Side-chain swaps in an antibody against an MJ1316 domain protein

The target is an MJ1316 RNA cyclic group end recognition domain-containing protein from Methanomicrobiales. Its site spans strands, loops and a little helix.

Target sequence: MRTSQALLLRYRHDPSFEFSRVLVTYVDRGAPGDLSSVGGGEIVRLGPGFFDVLREERAVTVPYHRIRRISYDGVVVWEKE

Starting antibody Fv: VH: EVQLVESGAEVKKPGSSVKVSCKASGGTINNDAVSWVRQAPGQGLEWMGGILLSLGLTNYAQKFQGRVTITADRSTSTVYMELSGLRSEDTAVYYCARQKIGRDSQGMDLWGRGTLVTVSS VL: QSVLTQPPSASGTPGQRVTISCSGSSSNIRYFSVYWYQQLPGTAPKLLIYRDDKRPSGVPDRFSGSKSGTSASLAISGLRSEDEADYYCATFDDSLDAWVFGGGTKLTVL

The two are predicted to dock like this:
């Protein structure tokens, strides 16, 4: 499994990882450089086709296809082709 | 016990490139990440970039983007760092450092002895 | 002008407790684990503390780490002459998308 969703589910559920050490960088139009990053602790849901992040007391939905990079403990573990 | 063996000291002219190697001995680093960290004489530690060997995925500090290339050869468990467009301020000791991936990782817990690169005309 | 600010020097006498601070920001220490490295003269850095407050095997319990808000601290109790070294804090910074080190603290044992 090589999709961003599959990797996030693995880090969320595999006990050899700690999800709070995940960082997800995704396309966010209007943000500086059109990119934003969220930590695993800010991801409130991994849904079908999307994930929800907590931003300023509300959930923001981001499709998985907007993910550009995933890191774990400061190491890039997935990058969009 | 795994050790990281770095290539020997180098003297380079401004404008040239250097390629430093970092080889695992007594084990493998093929499932790990390796960072390159440099230290100019009398100065502190500066992270340059790193690579996850299993996937060849890299991340570079913005200061070095476009000048540094980090690669890995998993058949020899070796990582390379190439820095181009050398200037006198690139004179430093270049360290490689291994980081395991997972809940039990301890950050950069294994370091090479360092490679001195001197840039002078 | 390190992203992480450490005092450039610290000192103590044998048996004392010294602390070394590491001041960061909400783009680094607030959200990412802090690591401490010891660098003896002429040698490579050695991991001393990982994930804020944990010791790798072989590091004595007189070394301890802590973190509060955007700052971290290394404490060395029962100071010994062999503790004379440079000490660096490190963490990840998500605004720079990079690992960052403090400027280092030279510890002198009097």
């Amino acid at each position: 499994m090589r999709t961003s969703q599959a990797l996030l589910l693995r880090y969320r559920h595999d006990p050899s990882f700690e999800f709070s050490r995940v960082l997800v960088t995704y396309v966010d139009r209007g943000a500086p450089g059109d990119l934003s990053s969220v930590g695993g602790g800010e991801i409130v849901r991994l849904g079908p086709g999307f994930f929800d992040v907590l931003r300023e007391e509300r959930a923001v939905t981001v499709p998985y296809h907007r993910i550009r990079r995933i890191s774990y403990d400061g190491v890039v573990v997935w990058e969009k082709e | 016990e795994v050790q990281l063996v770095e290539s020997g000291a180098e003297v380079k002219k401004p404008g040239s490139s250097v390629k430093v190697s970092c080889k695992a001995s007594g084990g493998t680093i093929n499932n790990d990440a390796v960072s390159w960290v440099r230290q100019a004489p009398g100065q502190g530690l500066e992270w340059m970039g790193g690579i996850l060997l299993s996937l060849g995925l890299t991340n570079y500090a913005q200061k070095f983007q476009g000048r540094v290339t980090i690669t890995a050869d998993r058949s020899t468990s070796t990582v390379y760092m190439e820095l181009s467009g050398l200037r006198s301020e690139d004179t430093a000791v270049y360290y490689c450092a291994r980081q395991k991936i997972g809940r039990d990782s301890q950050g950069m817990d294994l370091w090479g002895r360092g490679t001195l690169v001197t840039v002078s005309s | 002008q390190s992203v992480l600010t450490q005092p450039p020097s610290a000192s103590g006498t044998p048996g004392q407790r010294v602390t070394i601070s590491c001041s960061g920001s909400s783009s680094n220490i607030r959200y990412f684990s802090v690591y401490w490295y010891q660098q003896l003269p002429g040698t490579a850095p050695k991991l001393l503390i990982y994930r804020d407050d944990k010791r790798p095997s072989g590091v004595p319990d007189r070394f301890s780490g802590s973190k509060s808000g955007t700052s971290a601290s290394l404490a060395i109790s029962g100071l010994r002459s062999e503790d004379e070294a440079d000490y660096y804090c490190a963490t990840f910074d998500d605004s720079l998308d990079a690992w960052v080190f403090g400027g280092g603290t030279k510890l002198t044992v009097l």

Numbering runs sequentially along each chain. All structures and binding outcomes here are computed, not measured. Each mutant is compared with the reference, the best design so far.

Could L to A at heavy-chain position 57, a CDR-H2 leucine lying against target V76, V77 and W78, weaken the interaction? Yes, it is predicted to weaken it greatly. No reliable pose emerges, perhaps because alanine is too short to cover this hydrophobic strand.

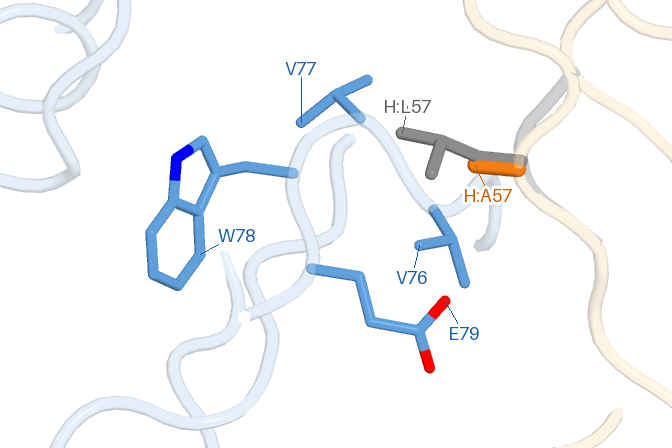
Heavy-chain L to A at position 57, overlaid on the earlier pose near target V76 to E79, with the old side chain gray, the new orange and the target blue. Dashes in these pictures mark polar contacts in a single prediction; the text follows the consensus of the predictions, so the two can differ.

Does R to L at heavy-chain position 103 hold the target more firmly? This CDR-H3 arginine hydrogen-bonds to the target's P15–F17 backbone and R21, touches F17 and forms a salt bridge with E18. No, the predicted hold is far weaker, and the pose is uncertain. Leucine lacks the charge and side-chain donors that this loop seems to need.

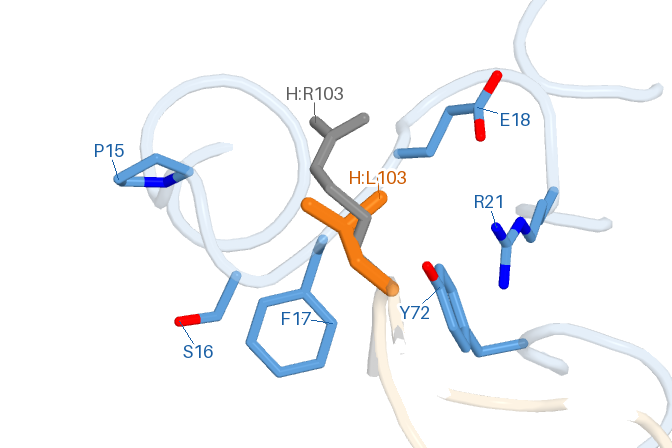
Heavy-chain R to L at position 103, with target P15 to E18 and R21.

Do D to A at light-chain position 94 and D to T at 97 push affinity up or down? In CDR-L3, D94 grazes target L23 and D97 forms a salt bridge with target R69. Up, by prediction, and this mutant becomes the reference. A94 and light-chain F92 settle against target L23, light-chain Y31 meets target E42, and T97 only brushes the surface. Less charge beside a leucine may outweigh the lost salt bridge, though neither swap can be credited separately.

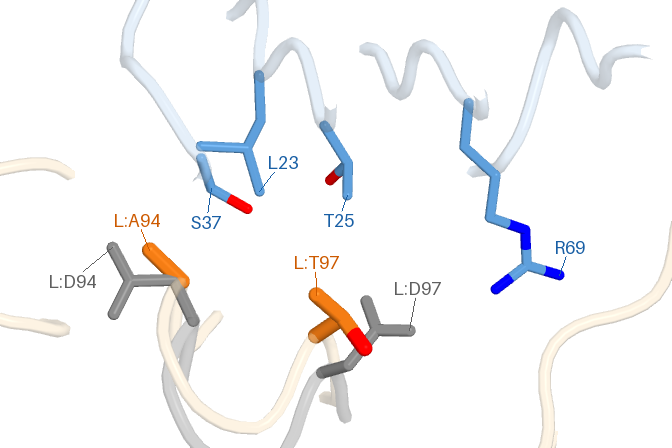
Light-chain D to A at position 94 and D to T at 97, with target L23, T25, S37 and R69.

Is Q to R at heavy-chain position 99, with F to I at light-chain 32, an improvement or a regression? Q99 bonds to the target's D73 backbone and touches V75, while F32 rests on target L23. A predicted regression. R99 forms a salt bridge with D73, but the backbone bond and the V75, L23 and E42 contacts of Q99, F32 and light-chain Y31 disappear. The new charge pair apparently cannot repay those losses.

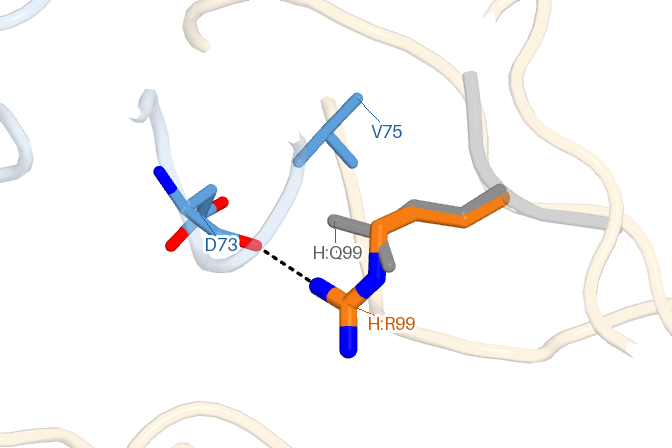
Heavy-chain Q to R at position 99, with target D73 and V75.

Could G to R at heavy-chain position 102, with R to P at light-chain 51, weaken binding? The glycine's backbone bonds to target R21, and R51 sits near that same positive charge. Yes, modelled binding is much weaker. R102 bonds to target Y72 and light-chain Y35 to target D73, but heavy-chain positions 102 and 103 both lose their bonds to R21. Bulk may displace CDR-H3, or proline may distort CDR-L2.

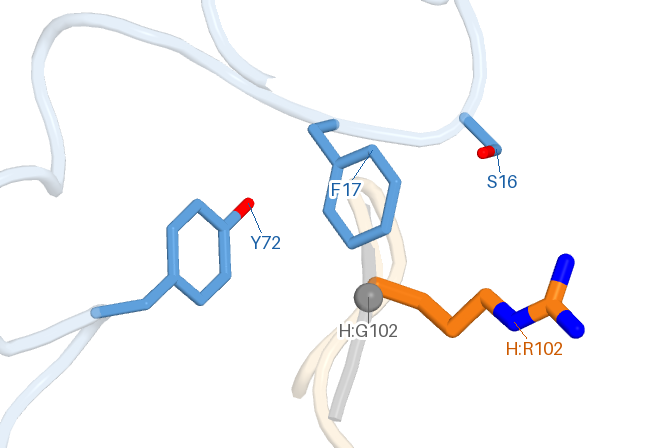
Heavy-chain G to R at position 102, with target S16, F17 and Y72.

Is the target bound more firmly with A to N at heavy-chain position 33 and Y to W at light-chain 35? A33 sits against target V75, and Y35 skims target D73. No, less firmly in the model. Both contacts persist, and light-chain R51 gains a salt bridge with D73. A polar amide may suit the valine poorly, but the contacts give no clear explanation.

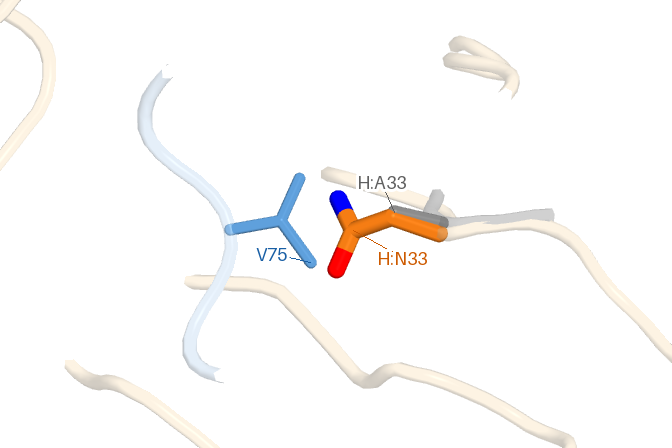
Heavy-chain A to N at position 33, with target V75.

Which way does L to I at heavy-chain position 55, lightly touching target V77, move affinity? Neither way, the prediction suggests, so the reference stays. Isoleucine touches just as lightly, as might be expected of a similar side chain at the rim. Light-chain T97 gains contact with target R69, while light-chain F92 leaves target L23.

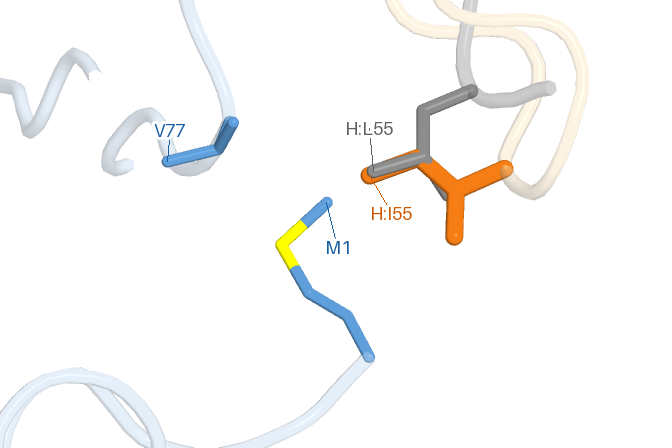
Heavy-chain L to I at position 55, with target M1 and V77.

Is R to S at heavy-chain position 103, with Y to I at light-chain 35, a gain or a setback? The arginine grips the target's P15–E18 loop, and the tyrosine grazes target D73. A large predicted setback. S103 reaches only target S16, I35 makes no lasting contact, and heavy-chain Q99 leaves target V75. Heavy-chain S105 gains a bond to D73, but this probably cannot replace the arginine's network.

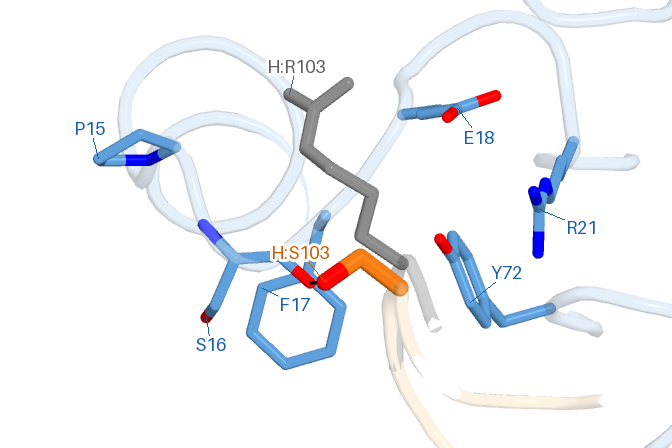
Heavy-chain R to S at position 103, with target P15 to E18 and R21.

Could A to W at heavy-chain position 33 and L to S at 55 weaken the interaction? The old residues lie against target V75 and at the edge of V77, respectively. Yes, severely in the prediction, which finds no dependable pose. Tryptophan may not fit where alanine did, although serine also removes hydrophobic surface.

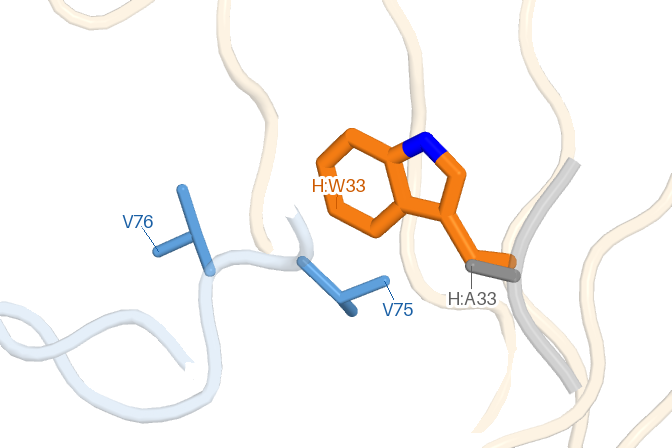
Heavy-chain A to W at position 33, with target V75 and V76.

Do N to E at heavy-chain position 59 and W to V at light-chain 99 give a firmer hold? N59 bonds to target R69 and touches V76, while W99 covers target G74 and bonds to its backbone. No, the computed hold is far weaker, with no trustworthy pose. Valine offers neither the flat ring nor its hydrogen-bond donor, a plausible cause, though glutamate may contribute.

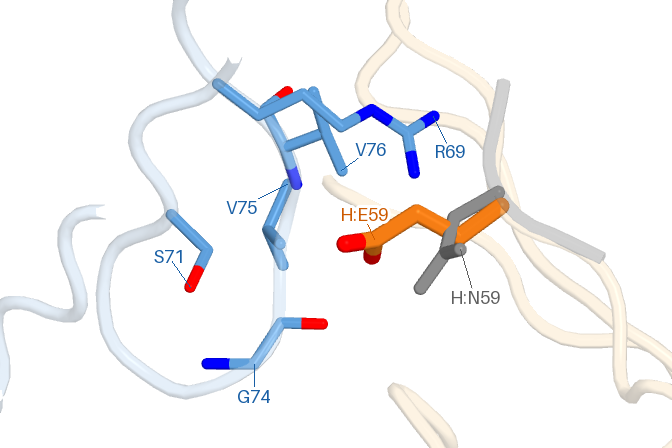
Heavy-chain N to E at position 59, overlaid on the earlier pose near target R69, S71 and G74 to V76.

Does affinity rise or fall with G to L at heavy-chain position 102 and R to L at light-chain 51? Both old residues are next to target R21, the glycine bonding through its backbone. It is predicted to fall sharply. L102 meets target F17 and L51 lies against R21, but the backbone bond is gone. Again, easing charge repulsion does not rescue a mutant lacking this glycine.

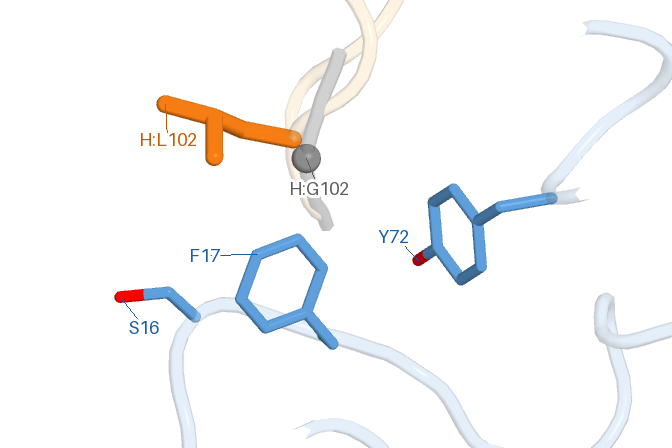
Heavy-chain G to L at position 102, with target S16, F17 and Y72.

Is F to L at light-chain position 32, where the CDR-L1 ring rests on target L23, an improvement or a regression? A predicted improvement, and the new reference. Leucine makes no consistent contact here, and light-chain Y31 leaves target E42. However, heavy-chain G102 gains a bond to target Y72, and light-chain T97 meets target R69. A smaller side chain may let other loops seat better. The earlier isoleucine came with a second swap, so its own effect is unknown.

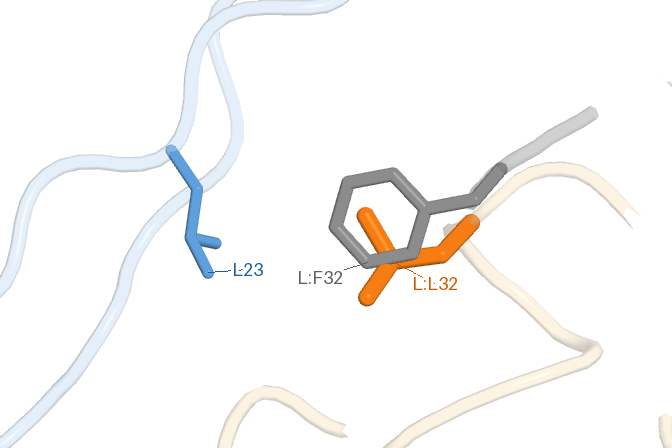
Light-chain F to L at position 32, with target L23.

Could R to L at heavy-chain position 103, now with R to K at light-chain 51, weaken binding? These arginines contact the target's P15–E18 loop and R21. Yes, it is predicted to. Lysine keeps the old contacts and leucine lies along the loop, but the E18 salt bridge goes, as do heavy-chain G102's bonds to target R21 and Y72. Hydrophobic contact seems a poor substitute, even with a new bond from light-chain S33 to R21.

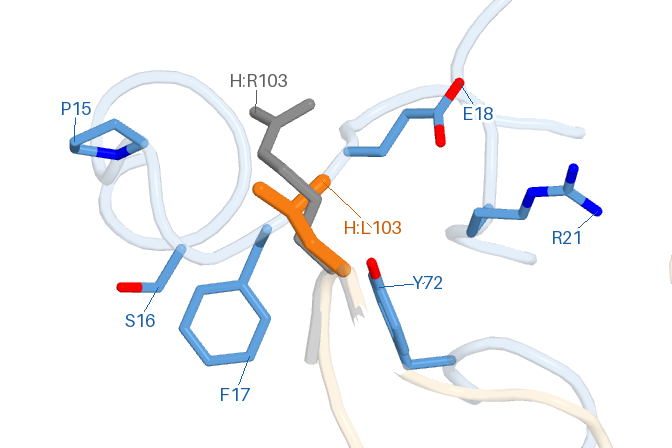
Heavy-chain R to L at position 103, with target P15 to E18 and R21.

Is the target held more firmly with L to I at heavy-chain position 55 and G to D at 56? L55 skims target V77, and G56 has no regular contact. Yes, more firmly by prediction, and both swaps enter the reference. The contacts are unchanged and do not explain the gain. Isoleucine alone was neutral in an earlier reference, which hints at a role for aspartate or the combination.

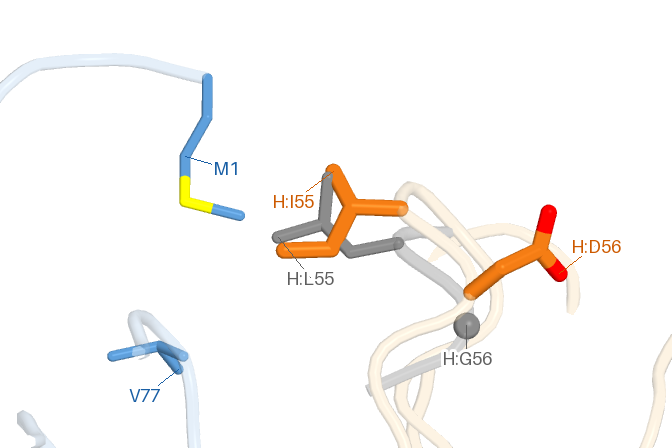
Heavy-chain L to I at position 55 and G to D at 56, with target M1 and V77.

Do L to F at heavy-chain position 52 and S to D at 105 push affinity up or down? L52 covers target V75 and V77, while S105 brushes target R21 and D73. Neither, the model suggests, so the reference stands. Phenylalanine covers the same valines, and D105 meets the like-charged D73. Both may be tolerated, or their effects may cancel.

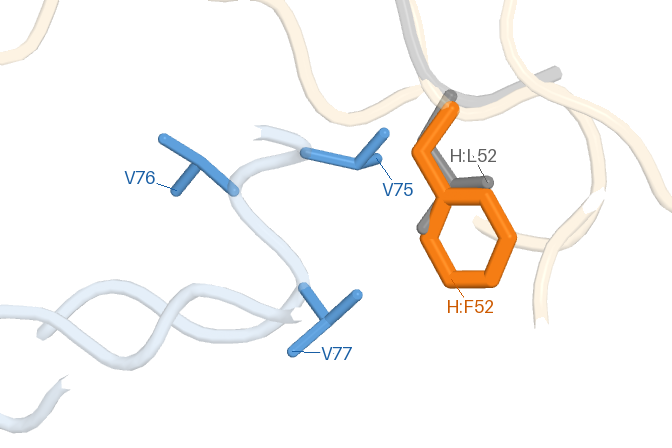
Heavy-chain L to F at position 52, with target V75 to V77.

Is T to N at light-chain position 97, which now touches and hydrogen-bonds to target R69, a step forward or back? Neither; it is predicted to perform on par, and threonine stays. Asparagine keeps both interactions, suggesting that either small polar residue serves.

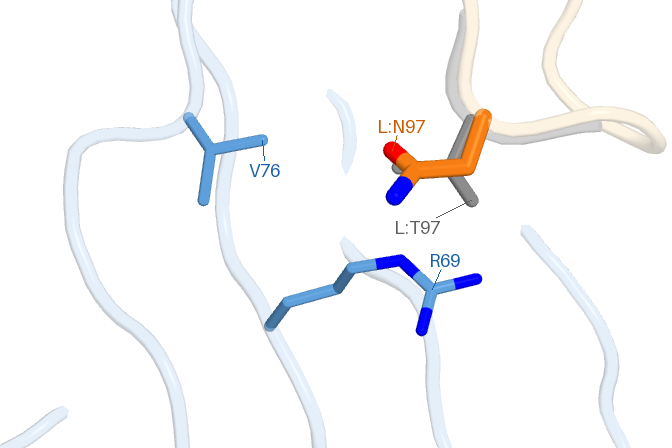
Light-chain T to N at position 97, with target R69 and V76.

The best design is predicted to bind far better than the start, with a confidently modelled interface. It carries heavy-chain I55 and D56 and light-chain L32, A94 and T97. In this final model, L32 does touch target L23.

Final sequence: VH: EVQLVESGAEVKKPGSSVKVSCKASGGTINNDAVSWVRQAPGQGLEWMGGILLSIDLTNYAQKFQGRVTITADRSTSTVYMELSGLRSEDTAVYYCARQKIGRDSQGMDLWGRGTLVTVSS VL: QSVLTQPPSASGTPGQRVTISCSGSSSNIRYLSVYWYQQLPGTAPKLLIYRDDKRPSGVPDRFSGSKSGTSASLAISGLRSEDEADYYCATFDASLTAWVFGGGTKLTVL

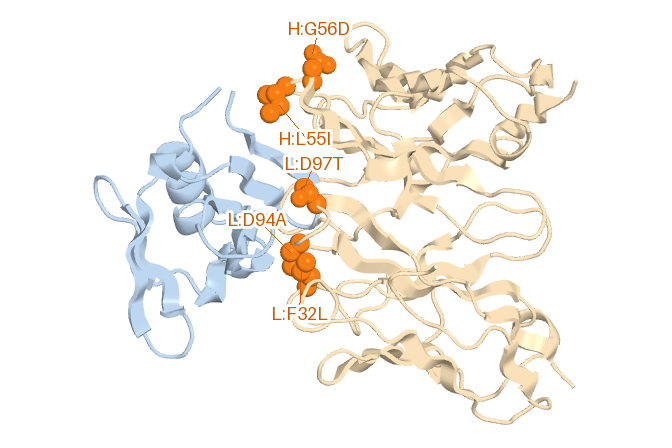
The final complex, with the target pale blue, the binder pale orange and side chains changed from the start as orange spheres.

What does this target want from a binder? The predictions favor hydrophobic cover for its V75–W78 strand from heavy-chain L57 and L or F at 52, with a small A33. They favor heavy-chain R103 for the target's P15–E18 loop and G102 beside target R21 and Y72. Heavy-chain Q99 and light-chain W99 supply hydrogen bonds to the target's D73–G74 backbone, and heavy-chain N59 touches target V76, although these were changed only in paired swaps. Near target L23, modest nonpolar residues at light-chain 32 and 94 are favored, with neutral polar T or N at 97 facing target R69. Heavy-chain I55 with D56 is favored for reasons that remain unclear.

The predictions argue against shortening heavy-chain L57 or replacing R103 and, less directly, against bulk at heavy-chain 33 or 102. A new salt bridge or a relieved charge clash does not appear worth the loss of backbone hydrogen bonds and close packing.